Engineer: The target is PaaX, the bacterial negative regulatory protein of the phenylacetic acid degradation operon.

Target sequence: MKKRKKHLHQGSYTSDLLVEIGDYLVDMCEGFEYPRIAGYHGVGAVQEFKYAKALSEKRDALYRLKRSKFIETNKIADKMMDRITNKGLEEYLYQKVMRADLLSEGKFCLVIFDIPEDRRDIRGEIRRFLSCAAFIPIQKSVWASPFDAAEELSKFFKFNGRRKWIRIFTADES

Starting minibinder: MLTPERVREIMDENIDAYREVFDREGPLALLNKMRRLMSEDPSPEAKRAYREAYADFFEEMAERAR

The two are predicted to dock like this:
Amino acid sequence: MKKRKKHLHQGSYTSDLLVEIGDYLVDMCEGFEYPRIAGYHGVGAVQEFKYAKALSEKRDALYRLKRSKFIETNKIADKMMDRITNKGLEEYLYQKVMRADLLSEGKFCLVIFDIPEDRRDIRGEIRRFLSCAAFIPIQKSVWASPFDAAEELSKFFKFNGRRKWIRIFTADES
Amino acid sequence: MLTPERVREIMDENIDAYREVFDREGPLALLNKMRRLMSEDPSPEAKRAYREAYADFFEEMAERAR
């Protein structure tokens, strides 16, 4: 059995909080720019989330993010500050892909991948991820989904270094 | 309103029909059928429930295409 990454349950408050933190960071940095986002220490101080809950629920969700190592606490100038980790950023992008809305009638998101023969581990990883994201194979190494996921997929595969092997399109069926 | 439990029931009730559409009409026809079903309840909760319930089916389809 292949080792599987644990993902936050879709629709959980914990996943919502991570997405809100990530969206906030992207907005503050005027786009997804890894070096700027990785350098920001202050995510634990964000007080006004769109899906605000009782303070105890928010505190519990932050604790779960830290326990899963999506958020980490560092000592900066004698203060304890929270930042999003690389694992947290990858999970944020994963959750953004899984939250894509449906494309309009007649449109599909297409993914085409061409993985070196000696990297079957990466091909398996991509196939499992695409299955979780509601893609099915239409040809060998050509997968399609009815979800509007192209932009978020591009960010996800760029972040994990797979983008060079993957072509992504939103296509109309003629 | 569709619950995750109800979505899984619908999936289980229709799984053989989905396999037949995939085999007989092809994968795009299956995706169009699924899009139509998901469009009946446009709520984000229903879409997440459909995506989650279909993940195992999608993995099955990927294994059959090997």
């Amino acid at each position: 059995m292949k080792k599987r990454k644990k993902h936050l349950h879709q629709g959980s408050y914990t996943s919502d909080l991570l997405v809100e933190i990530g969206d906030y960071l992207v907005d503050m940095c005027e786009g997804f720019e890894y070096p700027r986002i990785a350098g920001y220490h202050g995510v634990g101080a964000v007080q006004e989330f769109k899906y605000a809950k009782a303070l105890s629920e928010k505190r519990d969700a932050l604790y779960r993010l830290k326990r899963s190592k999506f958020i980490e606490t560092n000592k900066i100038a004698d203060k304890m500050m929270d930042r999003i980790t690389n694992k947290g950023l990858e999970e944020y992008l994963y959750q953004k892909v899984m939250r894509a809305d449906l494309l309009s009638e007649g449109k599909f998101c297409l993914v085409i991948f061409d993985i070196p023969e000696d990297r079957r581990d990466i091909r398996g990883e991509i196939r499992r991820f695409l299955s979780c994201a509601a893609f099915i194979p239409i040809q060998k190494s050509v997968w399609a989904s009815p979800f509007d996921a192209a932009e978020e997929l591009s960010k996800f595969f760029k972040f994990n270094g797979r983008r060079k092997w993957i072509r992504i399109f939103t296509a109309d069926e003629s | 309103m569709l619950t995750p439990e109800r979505v899984r029931e619908i999936m289980d009730e229709n799984i053989d029909a989905y396999r037949e559409v995939f085999d007989r009409e092809g994968p795009l026809a299956l995706l169009n059928k699924m899009r139509r079903l998901m469009s009946e309840d446009p709520s984000p909760e229903a879409k997440r429930a459909y995506r989650e319930a279909y993940a195992d089916f999608f993995e099955e389809m990927a294994e059959r295409a090997r």

Analyst: All structures and binding changes here are computed predictions, not measurements.

Engineer: Is predicted binding lower or higher after R51Y+A62I?

Analyst: Lower. In the binder's third helix, R51 hydrogen-bonds to the backbone of target M98 and A100, and A62 rests against target W143. The variant cannot be placed reliably. Tyrosine may fail to reproduce arginine's bonds, or isoleucine may crowd W143.

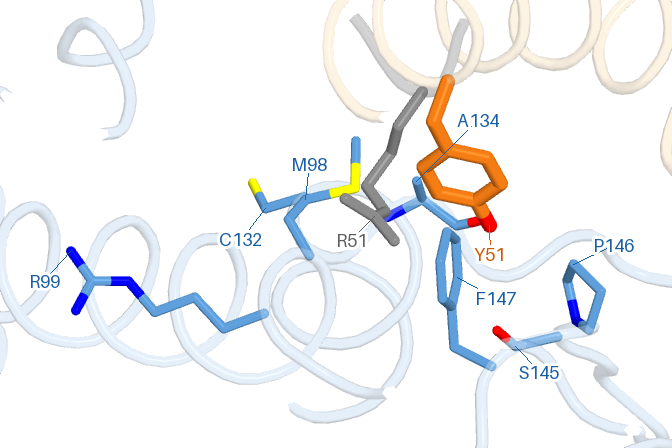
R51Y near target M98, A134 and F147, with the old side chain gray, the new one orange and target residues blue. Only one of the repeated predictions is pictured each time, with dashes for its possible hydrogen bonds; the text goes by what most predictions agree on, which may be fewer bonds.

Engineer: How would L28Y+A55R change the interaction?

Analyst: It is predicted to weaken it, leaving the binder's position uncertain. L28, in the second helix, lies against target F108 and I138, while A55 has no consistent partner. Both replacements are larger and more polar, so either might fit poorly.

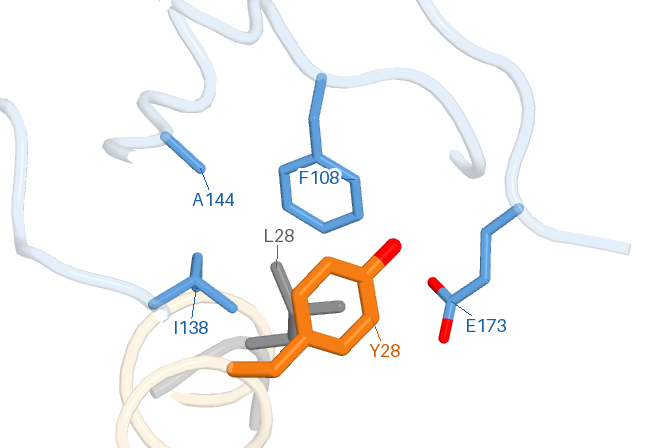
L28Y near target F108 and I138.

Engineer: Is V21I+L31I+F58I worse at binding than the running best?

Analyst: No, it is predicted to be better, and becomes the running best. I31 keeps leucine's contacts with target F108, I136, A144 and P146. I58 stays on target I136 and trades S131 and A134 for F135, while I21 has no lasting contact. Branched side chains may suit this hydrophobic surface, though no single mutation can be credited.

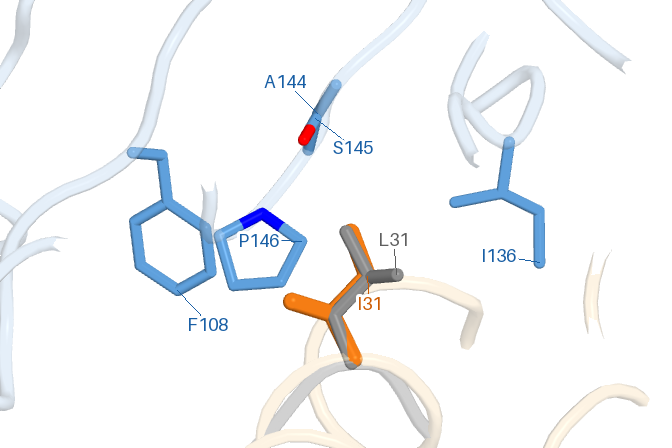
L31I among target F108, I136, A144 and P146.

Engineer: Does L30R+R51M lower or raise predicted binding?

Analyst: It lowers it sharply, and no dependable complex emerges. L30 only grazes target I136, an unlikely partner for a charge. Methionine's side chain cannot donate R51's hydrogen bonds to the target backbone, which may be the greater loss.

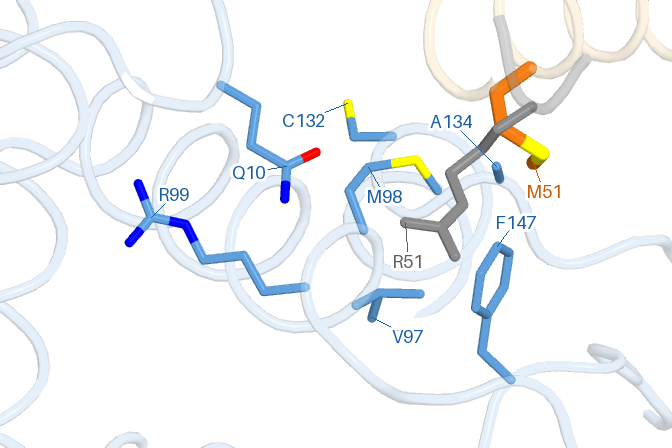
R51M near target M98, R99 and F147.

Engineer: What would P27E+M61L do to the interaction?

Analyst: It would weaken it, in the prediction. P27, early in the second helix, touches target I136 and I138, but glutamate keeps only I136. Binder positions 61 and 22 also lose touch with I136. A carboxylate probably covers these nonpolar residues poorly.

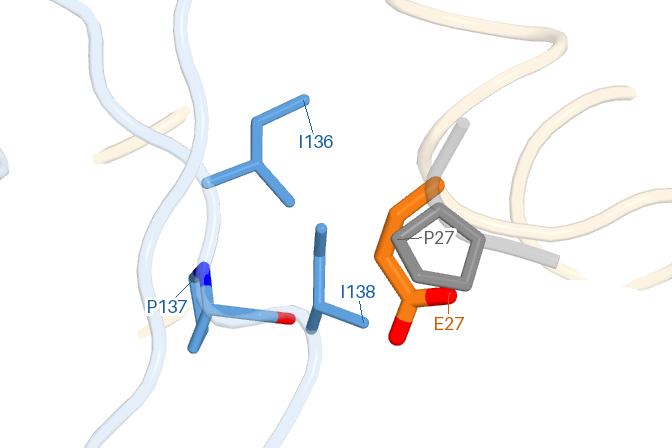
P27E beside target I136, P137 and I138.

Engineer: Is L30I+R66E worse than the running best?

Analyst: Yes, it is predicted to be worse. Yet I30 sits more firmly on target I136, and the binder's terminal residue swaps a like-charge approach to target R127 for salt bridges with R123 and R127. Binder R35 and Y54 each lose a contact, but the contacts don't clearly explain the decline.

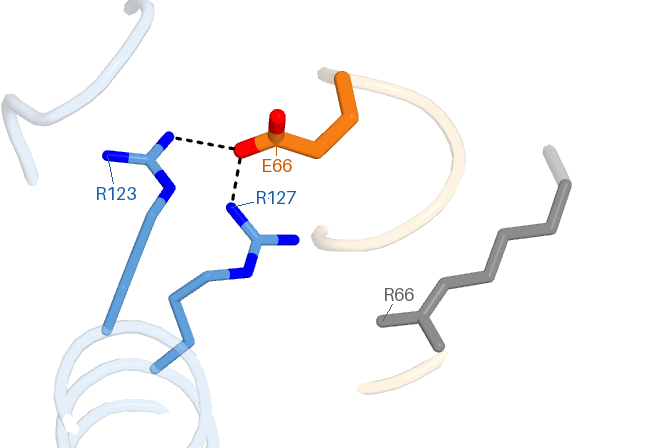
R66E near target R123 and R127, with the old binder laid onto the new pose.

Engineer: Is predicted binding lower or higher after F22Y+K47L?

Analyst: Higher, so both mutations are kept. Y22, in the first helix, preserves the ring's contact with target I136. K47 had already lost its starting salt bridge to target D101, and leucine now meets target L102. That added hydrophobic contact plausibly helps.

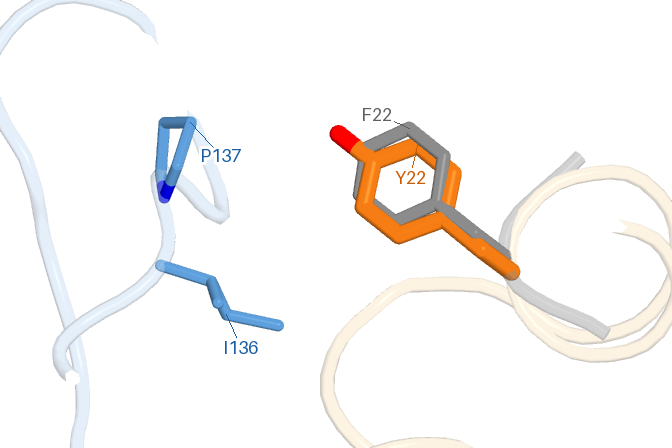
F22Y beside target I136 and P137.

Engineer: How would I31Q+R35H+I58Q change the interaction?

Analyst: It is expected to weaken it greatly. Q31 gains a hydrogen bond to the backbone of target A144, and H35 bonds to target L103 instead of K107. But Q58 retains only target I136, and binder M38 loses target F147. Polar amides at two hydrophobic positions probably cost more than the new bond repays.

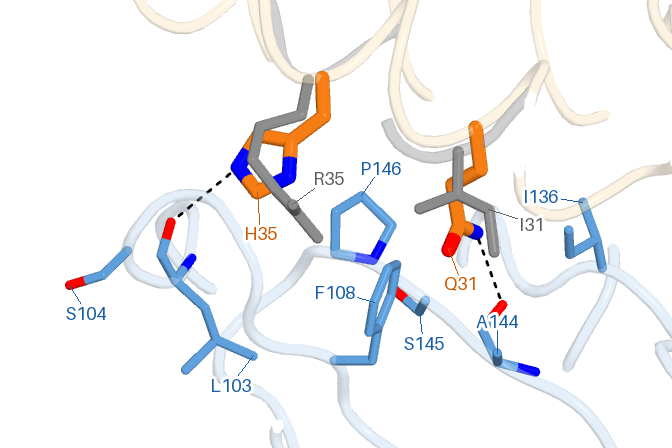
R35H and I31Q near target L103, F108, I136 and A144.

Engineer: Does R35V+E52A bind worse than the running best?

Analyst: Yes, by prediction it does. R35 reaches from the second helix to target E105, P146 and the backbone of K107. Valine touches target L102 and P146 but cannot make that hydrogen bond, which may matter. A52 also gives up faint contacts with target H9 and Q10.

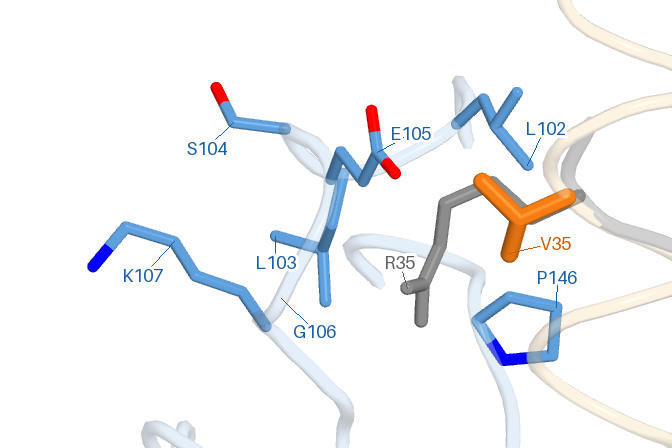
R35V near target L102, E105, K107 and P146.

Engineer: Does predicted binding fall or rise with S39A+A46I?

Analyst: It rises, and this variant becomes the running best. A39 just brushes target L102, as serine did, and position 46 has no regular partner before or after. The contacts don't explain the gain, although alanine generally favors helices more than serine does.

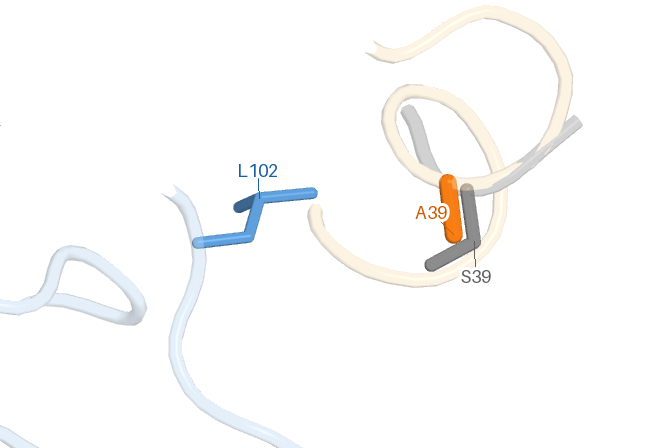
S39A beside target L102.

Engineer: What effect would R35Q+I58F have?

Analyst: It likely wouldn't change predicted binding, so the running best stands. Q35 keeps target E105 and P146 and hydrogen-bonds to the backbone of L103 instead of K107. F58 still covers target A134 and I136. Both look tolerable, though a gain could be masking a loss.

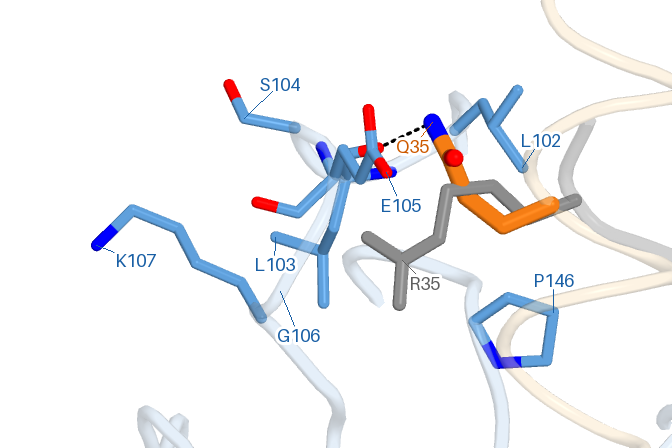
R35Q near target L103, E105, K107 and P146.

Engineer: Is R35Y+R48Y+R51I worse than the running best?

Analyst: Yes, it is predicted to be far worse, with no trustworthy placement. R48 had lain against target Q10 and G11, while R35 and R51 bonded to the target backbone. Removing both hydrogen-bonding arginines is a plausible cause.

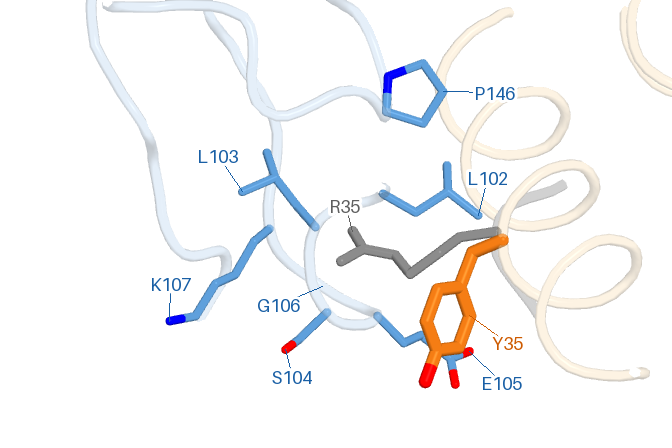
R35Y near target E105, K107 and P146.

Engineer: Is predicted binding lower or higher after P27S+M38T?

Analyst: Much lower. S27 stays on target I138 and adds a hydrogen bond to the backbone of P137. In the second helix, M38 spans target L102 and F147, whereas the shorter threonine reaches only L102. Losing that hydrophobic coverage may outweigh the bond.

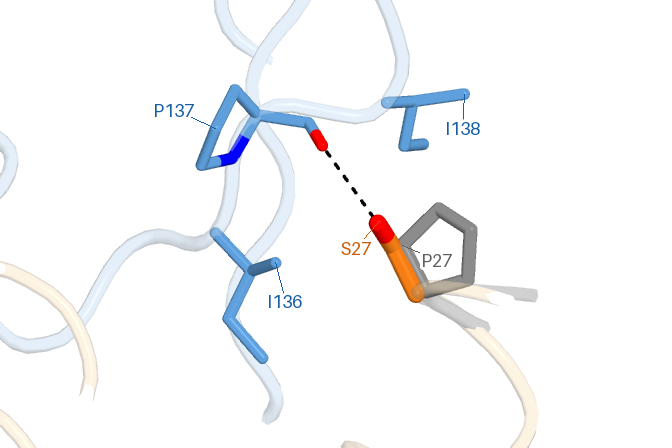
P27S beside target P137 and I138.

Engineer: How would L28R+R35K change the interaction?

Analyst: It would weaken it considerably, in the prediction. K35 still bonds to the target backbone, at S104 and K107. R28 forms a salt bridge with target E173 but abandons F108 and I138, which suggests that the charge pair is a poor substitute for leucine's packing.

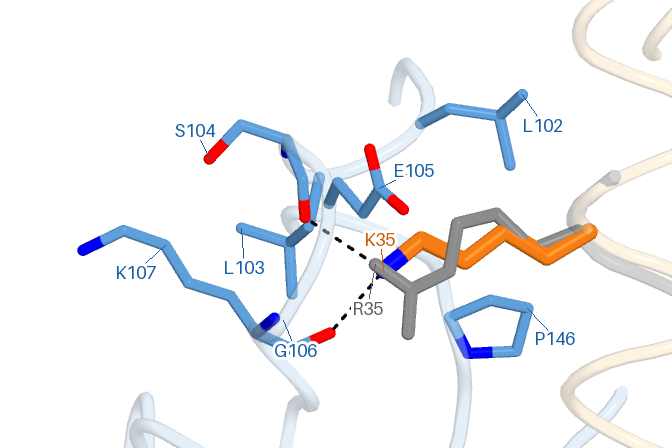
R35K near target S104, K107 and P146.

Engineer: Is P27M+L28M+R35S worse than the running best?

Analyst: Yes, predicted binding is worse. M27 extends its contacts to target I136 and A144, while M28 keeps target F108 but trades I138 for E173. S35 only skims target L102, L103 and P146, and is probably too short to replace arginine's backbone bond.

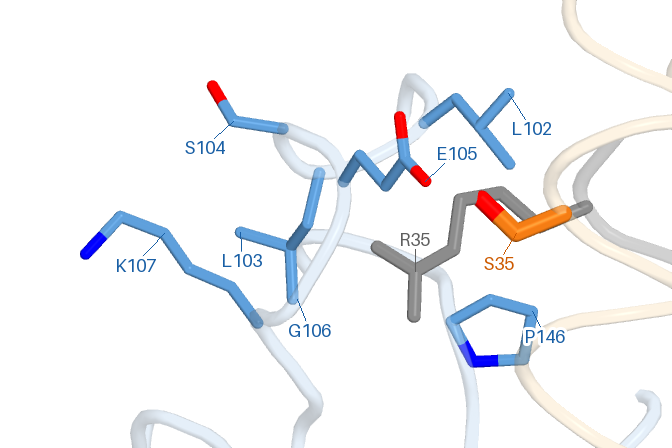
R35S near target L102, L103 and P146.

Engineer: Does N32E+M38R lower or raise predicted binding?

Analyst: It lowers it steeply. N32, in the second helix, rests on target F108, whereas glutamate comes close to the similarly charged target E105. R38 bonds to the backbone of target L102 and L103 but loses F147. Both repulsion and lost packing could contribute.

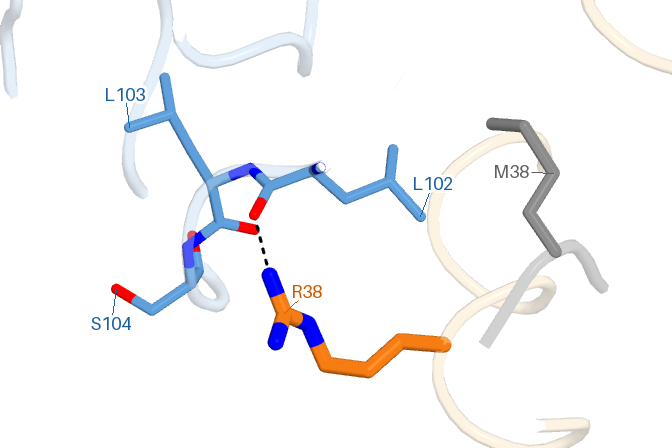
M38R near target L102 and L103, with the old binder laid onto the new pose.

Engineer: What would Y54S+E63D do to the interaction?

Analyst: It is predicted to strengthen it, and both mutations carry forward. In the third helix, D63 forms a salt bridge with target R127, where glutamate had no stable partner. S54 largely withdraws from target A134, while binder L47 gains target F147 and binder R51 gains A133. The bridge may help, or the smaller serine may let the helix settle.

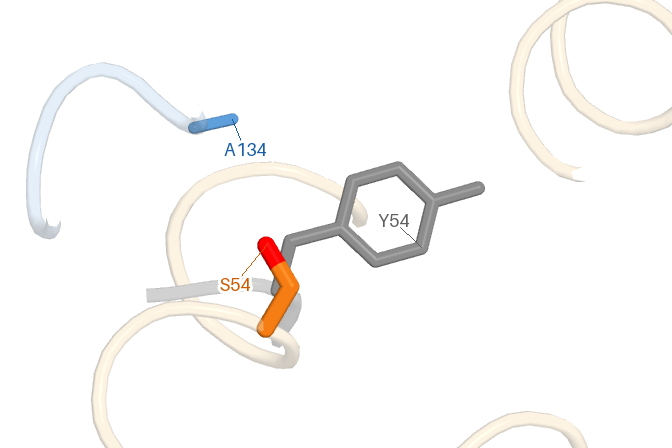
Y54S beside target A134.

Engineer: Is R35V+L47Y+R51L worse than the running best?

Analyst: Yes, it is predicted to be much worse, and the binder has no well-defined position. Valine and leucine cannot supply the arginines' bonds to the backbone of target L103, M98 and A100. Tyrosine may also be too bulky where L47 meets target L102 and F147.

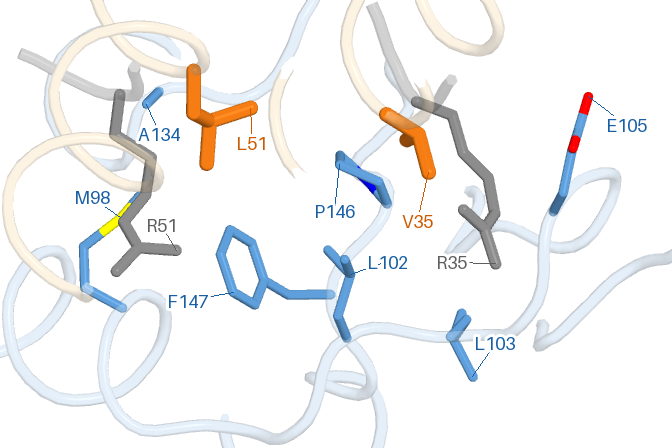
R51L and R35V near target M98, L103, P146 and F147.

Engineer: Is predicted binding lower or higher after Y22K+I31Y+L47A?

Analyst: Far lower, with no convincing arrangement of the complex. Y22 had touched target I136 and bonded to the backbone of P137. Lysine removes that ring, tyrosine may overfill I31's site between target F108 and I136, and alanine shortens L47's reach toward target L102 and F147.

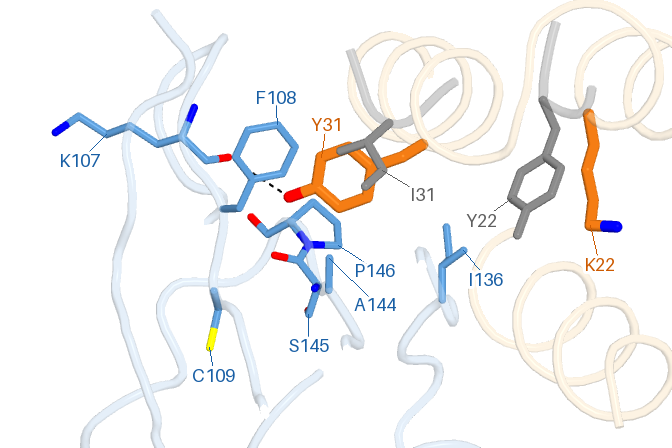
I31Y and Y22K near target F108, I136, A144 and P146.

Engineer: Which design is best overall?

Analyst: The one carrying V21I+F22Y+L31I+S39A+A46I+K47L+Y54S+F58I+E63D. It is predicted to bind far better than the start, with a confidently modelled interface.

Final sequence: MLTPERVREIMDENIDAYREIYDREGPLALINKMRRLMAEDPSPEILRAYREASADFIEEMADRAR

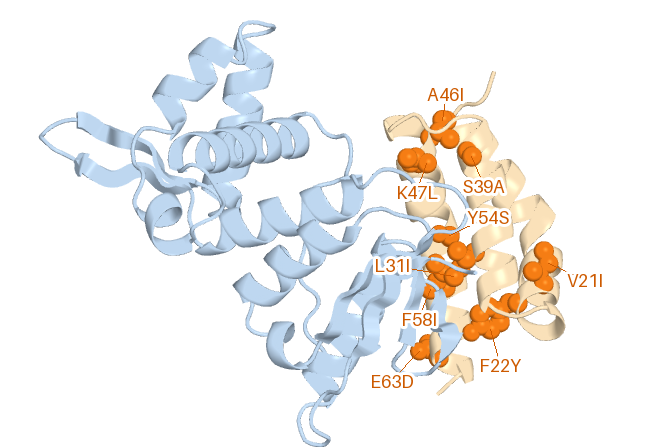
The whole final complex, with the target pale blue, the binder pale orange and side chains that differ from the start as orange spheres.

Engineer: What does this target want from a binder?

Analyst: The predictions favor hydrophobic coverage of two areas. Around target F108, I136 and I138, the binder does well with an aromatic ring at 22, proline at 27, leucine at 28, isoleucine at 31, and isoleucine or perhaps phenylalanine at 58. Over target L102 and F147, it favors methionine at 38 and leucine at 47.

They also favor long polar side chains that reach the target backbone: arginine at 51, and arginine or possibly glutamine at 35. Every variant replacing R51 loses its reliable placement, although each carries other mutations too. Aspartate at 63, facing target R127, accompanies a predicted gain.

The predictions argue against polar or charged replacements at 27, 28, 31, 38 and 58, tyrosine at 28 or 31, short side chains at 35, and an acid at 32 near target E105. A new salt bridge or hydrogen bond is no guarantee of better predicted binding, especially when hydrophobic contact is given up for it.